# Adding a strand and filling a greasy patch on GDP-mannose pyrophosphatase

The chosen site on bacterial GDP-mannose pyrophosphatase poses three chemical problems at once. A β-strand offers backbone hydrogen-bonding groups that want a partner. Beside it lies a patch of aliphatic side chains that a binder has to cover with something equally greasy. Around the edge sit a polar loop and several charged residues, which reward matching polarity and punish a mismatch.

The target chain: MEKKIRTIAALNSHNVSVNLDEVILRNGKRGERIKIIHPEAAAVIPFLSEDEILMVRQYRYALERQTLEIPAGKVDPGETAEECAARELMEETGYKAEKLDLVCTYAPAIGYSSELIHVYSAKILQQAGQGFDQREISSVEKMRLSEVWEMVKKGEIVDGKTLLSLSMLKIVGEP

The binder is a 71-residue minibinder, and its starting sequence was: SDDEEQLLIVLFLMIIEALRLRRRGDPEDDPEIERNIQRAIEILRRNGNYRAAADLRESFDRGEPIVLEVN

Folding the sequences together gives this model.
């Protein structure tokens, strides 16, 4: 257990905080810790069929390229992770799902962030008649899983939540 | 929102760099220390965070913990 001695700096918004703290480490020495206190998130693997999923393309400025990703977003206040998964699927693709099942939960930046990402599989999709949110999403892609696996093998998918979620399907199977 | 998180990260990095440089105690760094703090203040003010900008200036100058509420 590490003990906070004092806060050196903290910037707080209504749902994110960034802290620099002085702590006593387990070995009794003083250290500094950066902690980002972050909302949880949900990601969704949206199955059109057993062989086909929806993915989104979006431009990631830090990589200066388009990426291929599963839909995801932050959990809103008062919302469950499952509700978030359903909402983000609708917002980013224009589809709704009748069935959502939890696949896994993981920490994407465990060394400094409190974020947990809850990954769902979504099935029995219906297009809801609305477009997708074009502020961040360039296109919605219908992808055969065999093609996605080939892209993974070639290193063409670099998004961590997407790689982990697809890998977990192979490990635990789809519920 | 992602914009709020990005704003906090940018501000945090500027403030941490200023704190790091001040801790080193090299007078040649004083202009860079001030640049980092002034940039953070400007960003806060342009985003409507006037109280946080004033708090940053005051707490930094006094050597106190910097705790800001950012909208």
């Amino acid at each position: 257990m590490e003990k906070k001695i004092r806060t050196i700096a903290a910037l707080n918004s209504h749902n994110v905080s960034v802290n620099l703290d002085e702590v006593i480490l387990r070995n009794g020495k003083r250290g500094e810790r950066i902690k980002i206190i972050h909302p949880e998130a949900a990601a969704v693997i949206p199955f059109l069929s057993e062989d086909e999923i929806l993915m989104v393309r979006q431009y990631r400025y830090a990589l200066e390229r388009q990426t291929l990703e599963i839909p995801a977003g932050k959990v809103d206040p008062g919302e469950t992770a499952e509700e978030c998964a359903a909402r983000e699927l609708m917002e980013e693709t224009g589809y709704k799902a009748e069935k959502l099942d939890l696949v896994c939960t993981y920490a994407p930046a465990i060394g400094y962030s409190s974020e947990l990402i809850h990954v769902y599989s979504a099935k029995i999709l219906q297009q809801a008649g609305q477009g997708f949110d074009q502020r961040e999403i360039s296109s919605v892609e219908k992808m055969r899983l065999s093609e996605v696996w080939e892209m993974v093998k070639k290193g063409e998918i670099v998004d961590g939540k997407t790689l982990l979620s697809l890998s977990m399907l192979k490990i635990v199977g789809e519920p | 929102s992602d914009d709020e998180e990005q704003l906090l990260i940018v501000l945090f990095l500027m403030i941490i760099e200023a704190l790091r440089l001040r801790r080193r105690g090299d007078p040649e760094d004083d202009p860079e220390i001030e640049r980092n703090i002034q940039r953070a203040i400007e960003i806060l003010r342009r985003n409507g965070n006037y109280r946080a900008a004033a708090d940053l200036r005051e707490s930094f100058d006094r050597g106190e913990p910097i705790v800001l509420e950012v909208n």

In the starting model, a binder strand (residues 66 to 70) paired with the target strand running from I8 to N12. The binder's first helix covered the target's L11, V18, L20 and I34 with L8, F12 and I16. At the rim, the binder's D2 and E5 faced the target's K74, and its R23 faced the target's E32.

All structures here are computed predictions, and each variant was judged by how convincing its modelled interface looked; nothing was measured. Each variant was compared with the best design so far, the baseline, which changed only when a variant improved on it.

## P65→L

P65 sits in the binder loop that leads into the pairing strand. In the baseline it only grazed the target's T7 and I8. The mutation replaced its rigid ring with a flexible, greasy leucine.

This variant was much less likely to bind, by the model. No reliable placement on the target emerged, so there are no new contacts to read. A plausible reason is that proline's stiffness helps hold the loop in shape ahead of the strand.

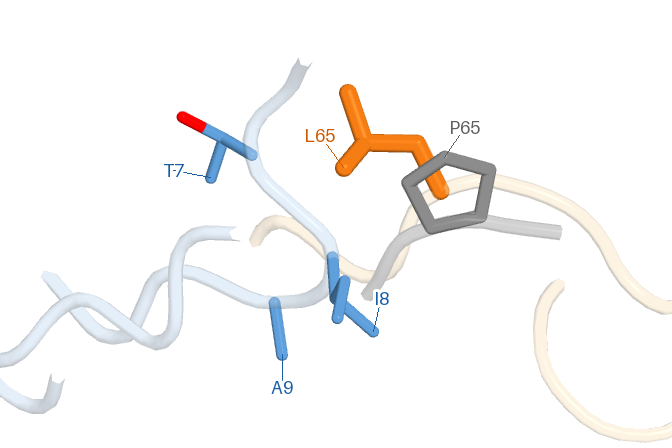
P65→L near the target's T7, I8 and A9, with the old side chain in gray, the new one in orange and the target's residues in blue. Each close-up shows one of several predicted models, with close polar atoms joined by dashes; the text follows the consensus of the predictions, so the two can differ.

## S1→E and F12→W

S1, at the start of the chain, used its backbone to hydrogen-bond the target's K74. F12, on the first helix, lay against the target's V18, N19, L20 and I34. The variant put an acid at the first position and a larger aromatic ring at the second.

By the model, this pair was far less likely to bind than the baseline, and again no trustworthy pose came out. Tryptophan may simply be too large for the space phenylalanine filled, but the two mutations cannot be separated.

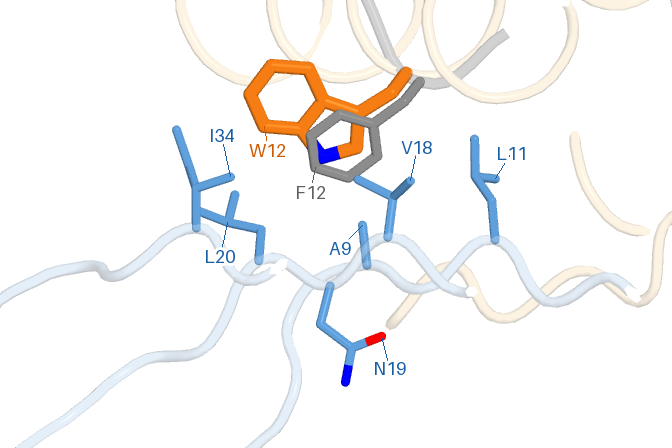
F12→W with the target's A9, L11, V18, N19, L20 and I34.

## L11→P and V67→I

The binder's own L11, on the first helix, packed against the target residue of the same name and number. V67, on the pairing strand, made only light contact with the target's A10 and N12. Here the helix received a proline and the strand a slightly larger aliphatic residue.

The model rated this variant more likely to bind, so P11 and I67 joined the baseline. P11 still packed on the target's L11, while I67 now packed on T7. Nearby, the binder's E4 gained a hydrogen bond to the backbone of N15 and packed on N15 and V16, though I15 lost its contact with the target's L11. Isoleucine's extra carbon may account for the T7 contact, but the credit for the gain cannot be divided between the two mutations.

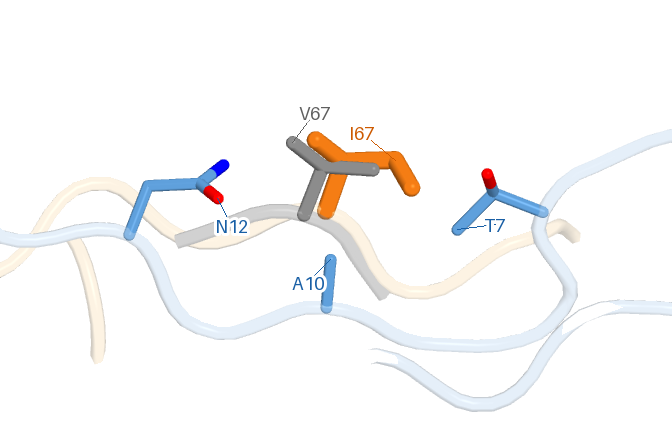
V67→I with the target's T7, A10 and N12.

## L19→F and E69→A

L19, further along the first helix, brushed the target's I8 and A9. E69, on the pairing strand, hydrogen-bonded the target's N12. The variant enlarged the first side chain and cut the second back to a methyl group.

Predicted binding became much less likely, with no dependable pose to inspect. Alanine cannot replace glutamate's side-chain hydrogen bond to N12, which may have contributed; how much L19→F mattered is unknown.

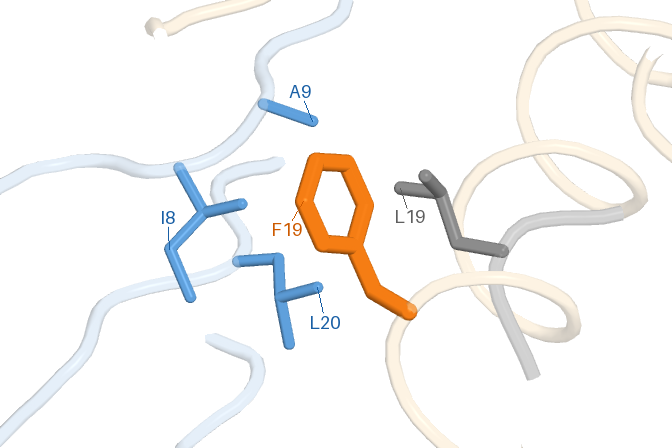
L19→F with the target's I8, A9 and L20.

## D2→L and L68→F

D2, near the start of the chain, formed a salt bridge with the target's K74. L68, in the middle of the pairing strand, shared backbone hydrogen bonds with A10 and N12 while its side chain packed on the target's L11. This variant replaced the acid with leucine and the strand leucine with phenylalanine.

It fared far worse than the baseline in the model's estimate of binding, and the prediction settled on no clear pose. Leucine has no charge to offer K74, a likely cost, though the bulkier residue at position 68 could equally be at fault.

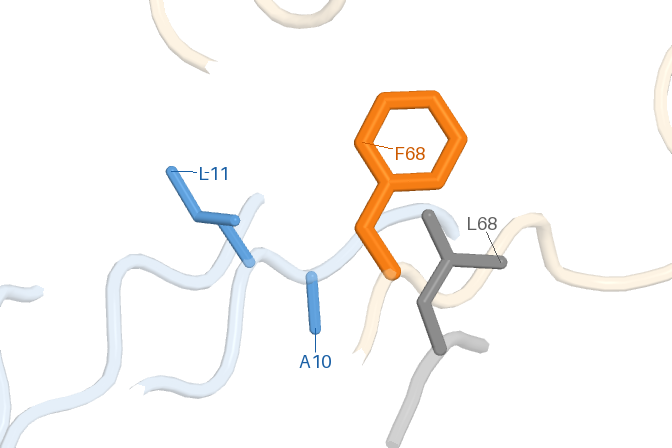
L68→F with the target's A10 and L11.

## V10→A

V10 lies on the first helix but had no lasting contact with the target. The mutation trimmed it to alanine.

The variant was more likely to bind, by the model, and A10 became part of the baseline. It touched the target no more than V10 had, so the contacts don't explain the gain. One possibility is that alanine, which favors helices more than valine does, steadied the helix itself.

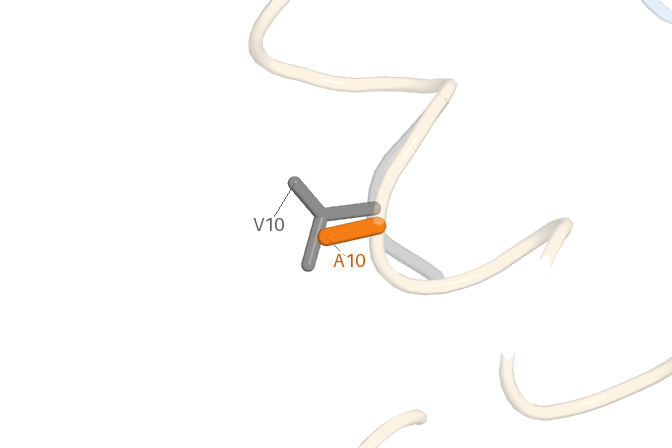
V10→A, where no target residue is close enough to be drawn.

## E5→R and I67→K

E5, near the start of the first helix, packed on the target's V16 and H38, hydrogen-bonded H38 and formed a salt bridge with K74. I67 packed on the target's T7. Both positions received a positively charged side chain.

A much lower likelihood of binding was predicted. R5 kept its contacts with V16 and H38 but now sat close to K74 with the same charge, while K67 still packed on T7. E4 lost its hydrogen bonds to N15 and its packing there. Trading attraction for repulsion at K74 probably hurt, although this pair alone cannot show how much each mutation cost.

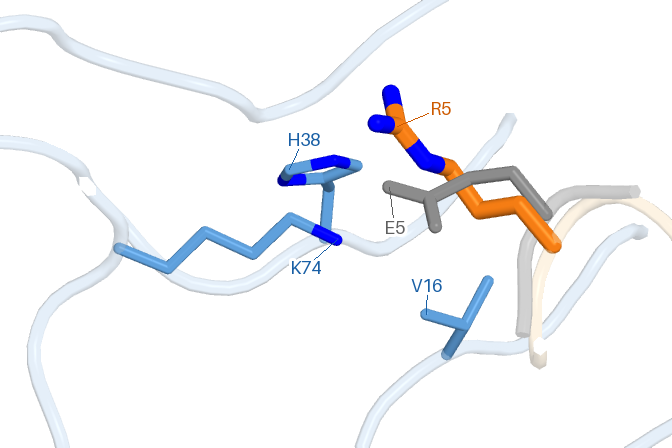
E5→R with the target's V16, H38 and K74.

## F12→M

In the updated baseline, F12 covered the target's L11, V18, N19, L20 and I34. Methionine is also greasy, but it is a flexible chain rather than a flat ring.

This variant was less likely to bind, by the model. M12 reached A9, A10, L11, V18 and N19 but gave up L20 and I34. Its neighbors shifted too: the binder's L8 picked up S17, and I16 moved from L20 to I34. With only one residue changed, the loss belongs to this mutation, and it suggests that greasiness without the aromatic ring is not enough here.

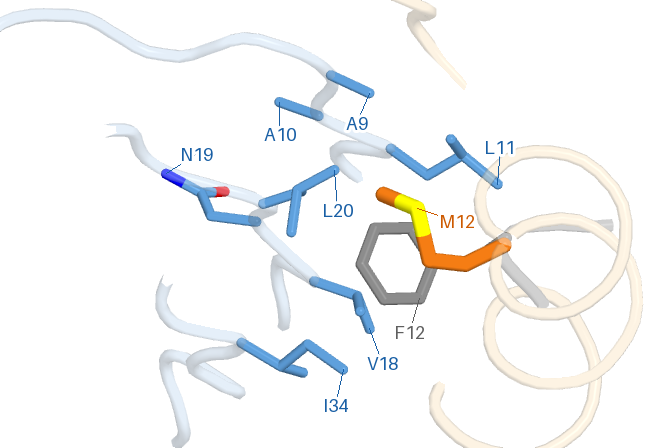
F12→M with the target's A9, A10, L11, V18, N19, L20 and I34.

## E5→P and I66→L

E5 again held the target's V16, H38 and K74. I66, the first residue of the pairing strand, shared backbone hydrogen bonds with I8 and A10 and packed on A9. The variant placed proline in the helix and moved a methyl branch on the strand.

The model considered it far less likely to bind. L66 kept all of its predecessor's contacts, but P5 touched only V16. E4 also lost its hydrogen bonds to N15 and to the backbone of H14, while V70 gained a contact with S13. Proline has neither the charge nor the hydrogen-bonding side chain to serve K74 and H38, which is the likelier source of trouble.

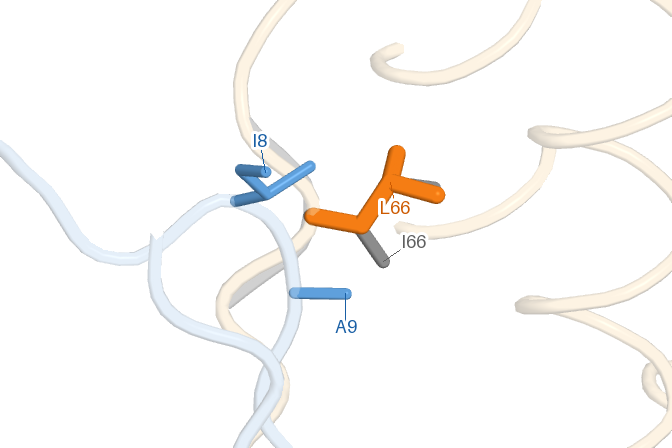
I66→L with the target's I8 and A9.

## L8→A and E69→V

L8, on the first helix, packed on the target's L11, S13, V16 and V18, and E69 hydrogen-bonded N12. Both side chains were replaced by smaller aliphatic ones.

Predicted binding was much less likely. A8 merely skimmed L11 and V18, and V69 did little more than touch N12. E4 lost its hydrogen bonds to S13 and to the backbone of H14, along with its packing on V16. New contacts from L68's backbone to N12 and from V70 to S13 did not make up the difference. Alanine is probably too small to fill the space left by L8, though E69→V may share the blame.

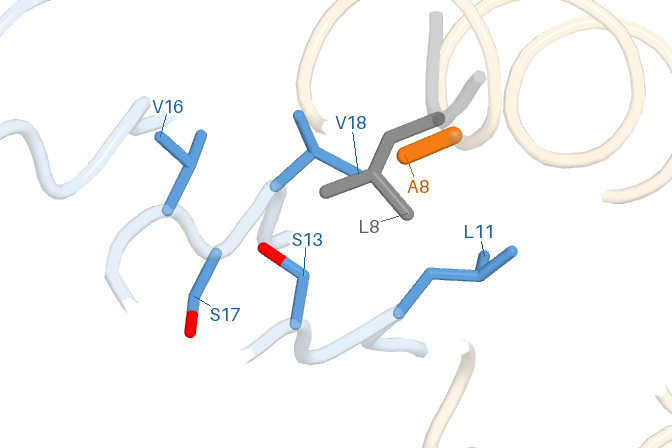
L8→A with the target's L11, S13, V16, S17 and V18.

## I9→M and M14→L

Neither I9 nor M14, both on the first helix, had a steady contact with the target. The variant gave position 9 a longer, more flexible side chain and position 14 a branched one.

By the model, this version was more likely to bind, so M9 and L14 entered the baseline. M9 now lightly touched the target's V18 and I36; L14 still touched nothing there. Methionine's extra reach may have helped, but the contacts are faint and the two mutations were never tested apart.

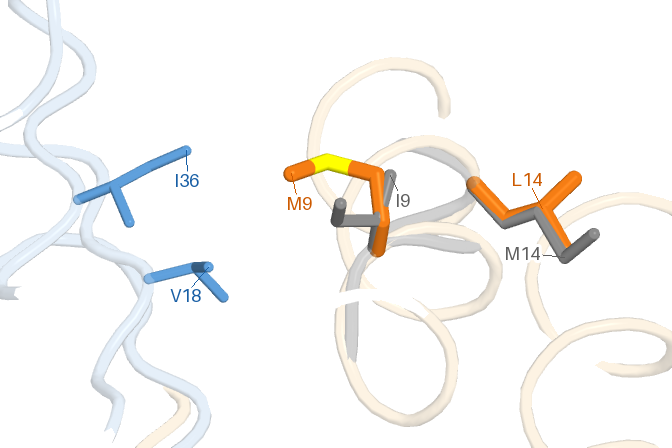
I9→M and M14→L with the target's V18 and I36.

## E4→F and E69→Y

E4, at the start of the first helix, gripped the polar loop: its side chain hydrogen-bonded S13, N15 and the backbone of H14 and N15, and packed on S13, N15 and V16. E69 hydrogen-bonded N12 and packed on it. Both acids gave way to aromatic residues.

The result was less likely to bind, in the model's view. F4 packed only on S13, and Y69 packed on N12 without the hydrogen bond. S1 lost its backbone hydrogen bond to K74 as well, although M9 now packed on V18. Phenylalanine cannot hydrogen-bond through its side chain, a poor match for this polar loop.

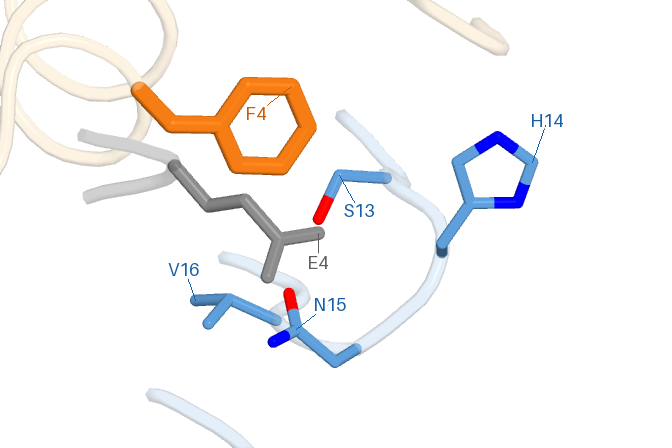
E4→F with the target's S13, H14, N15 and V16.

## F12→I and I66→L

F12 still covered the patch from L11 to I34, and I66 still paired with I8 and A10 and packed on A9. The variant set a smaller aliphatic residue on the helix and leucine on the strand.

It was predicted to be far less likely to bind. I12 kept L11 and V18 but lost N19, L20 and I34, whereas L66 preserved every contact of I66. E4 also lost its hydrogen bond to the N15 side chain. Isoleucine's smaller size is the simplest explanation, though a hidden cost from I66→L cannot be excluded.

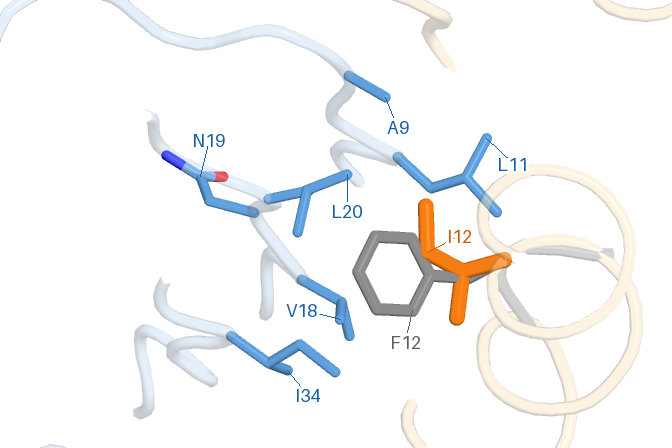
F12→I with the target's A9, L11, V18, N19, L20 and I34.

## I15→E and I66→Y

I15, on the first helix, brushed the target's A9 and L11. I66 held its place at the start of the pairing strand. The mutations introduced a negative charge at the first position and a large aromatic residue at the second.

The model judged binding much less likely and gave no pose solid enough to interpret. A charged side chain facing A9 and L11 would be poorly matched, but tyrosine's bulk on the strand may have mattered as much.

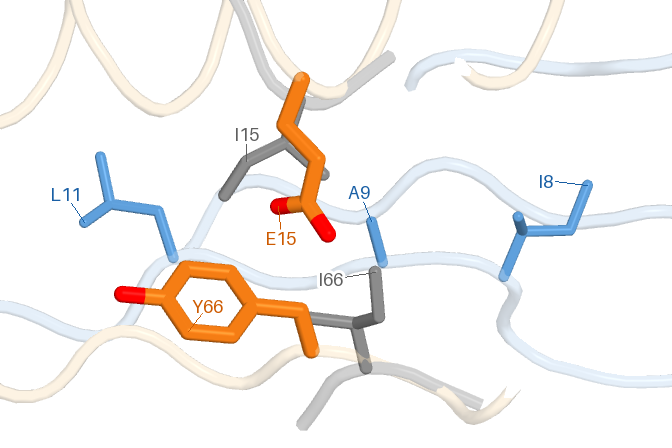
I66→Y and I15→E with the target's I8, A9 and L11.

## E4→D and L8→N

E4 held the polar loop while L8 packed on L11, S13, V16 and V18. Aspartate kept the charge at position 4 on a shorter side chain, and asparagine made position 8 polar.

This variant was less likely to bind, by the model, and the binder shifted on the target. D4 lost the loop and ended up near E136, which has the same charge. N8 scarcely met L11, while the binder's L7 moved onto L11 and V16. E5 lost its hydrogen bond to H38. A polar residue in L8's greasy surroundings is a reasonable suspect, but the shift makes any single cause uncertain.

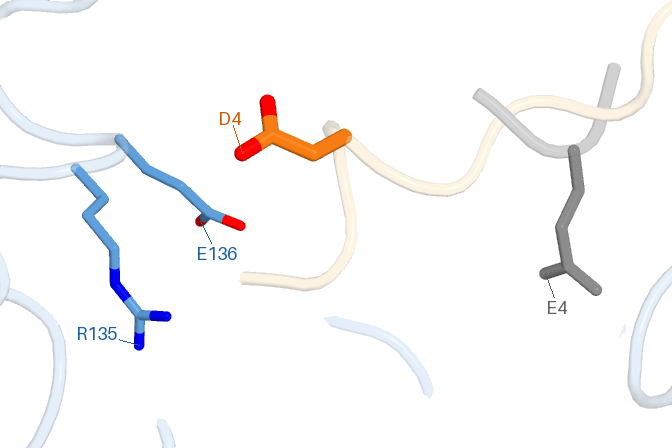
E4→D with the target's R135 and E136, the old binder laid onto the new pose.

## E5→R

Here E5, with its hold on V16, H38 and K74, was changed to arginine with no other mutation.

The variant was less likely to bind, by the model. R5 still packed on H38 and hydrogen-bonded it, but the contact with V16 and the salt bridge with K74 were gone. Since nothing else changed, the loss can be assigned to this position, most likely because a positive side chain cannot pair with K74.

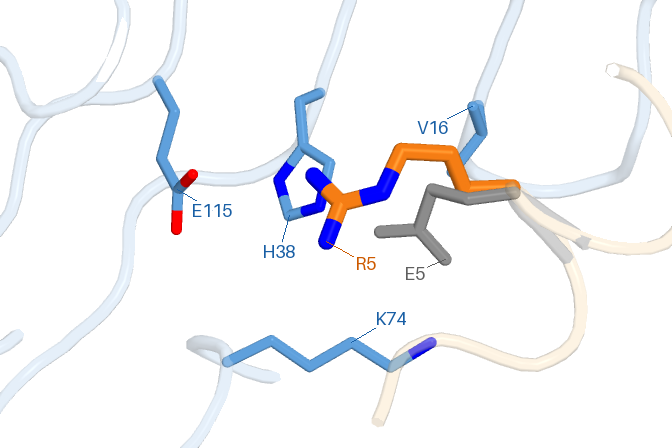
E5→R with the target's V16, H38, K74 and E115.

## M9→L and P11→I

M9 lightly touched the target's V18 and I36, and P11 packed on its L11. The variant gave both helix positions branched aliphatic residues.

Its predicted chance of binding was much lower. L9 lost its light contacts, perhaps because leucine is shorter than methionine, while I11 still packed on L11. E4 lost its hydrogen bonds to N15 and its packing there. These changes seem modest beside so large a drop, and the contacts do not show which mutation drove it.

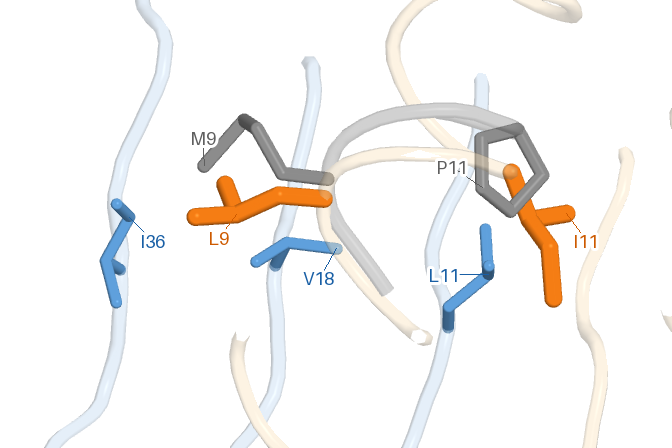
P11→I and M9→L with the target's L11, V18 and I36.

## E5→D and F12→A

E5 was shortened by one carbon with its charge kept, and F12, covering the patch from L11 to I34, was cut back to a methyl group.

This variant was far less likely to bind, by the model. D5 kept the hydrogen bond to H38 and the salt bridge with K74 but no longer packed on V16 or H38. A12 reached only L11 and V18. D2 gained a salt bridge with R60, yet E4 lost its packing on N15 and I67 its contact with T7. The likeliest cause is the space left by the missing ring, though E5→D may have added to it.

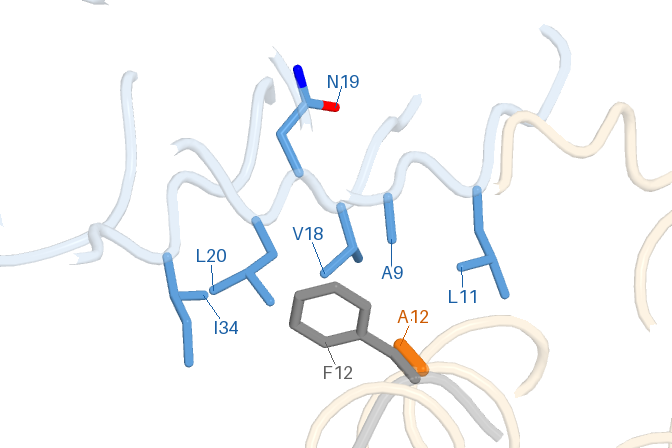
F12→A with the target's A9, L11, V18, N19, L20 and I34.

## The best design

The best design was the baseline carrying I9→M, V10→A, L11→P, M14→L and V67→I. It was far more likely to bind than the starting design, by the model, and its predicted interface was confident.

The final sequence: SDDEEQLLMAPFLLIIEALRLRRRGDPEDDPEIERNIQRAIEILRRNGNYRAAADLRESFDRGEPIILEVN

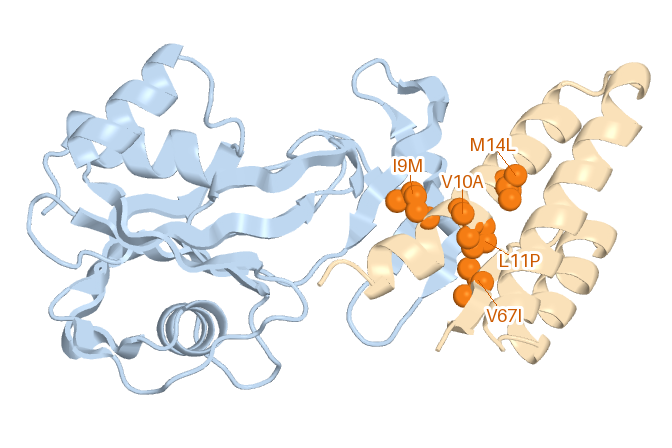
The whole final complex, with the target in pale blue, the binder in pale orange and the side chains that differ from the start as orange spheres.

## What this target wants from a binder

The predictions favor a strand that pairs with the target's I8 to N12 through its backbone, beside a helix that covers the greasy patch. On that helix, position 12 carries much of the load and favors phenylalanine: methionine alone was worse, and isoleucine, alanine and tryptophan did worse still in combination with other changes. Position 8 appears to want a leucine-sized greasy residue, since alanine and asparagine both lost contacts, though neither was tested alone.

The rim wants matched polarity. Position 5 favors glutamate, which serves both H38 and K74; arginine there was worse on its own. Glutamate at position 4 suits the S13 to N15 loop, and glutamate at position 69 suits N12, although every replacement at these two sites came with a second mutation.

Proline at position 65 is worth keeping, as changing it alone was very costly. Alanine at position 10 helped by itself without touching the target, a reminder that a binder's own fold may matter as much as its contacts. The gains from P11 with I67, and from M9 with L14, are best treated as pairs.

What the predictions advise against is positive charge facing K74, shrinking the side chains that cover the greasy patch, and swapping the rim's acids for greasy residues. Substitutions on the pairing strand at 66 and 68 also deserve caution: each one tried came in a much weaker variant, but never alone.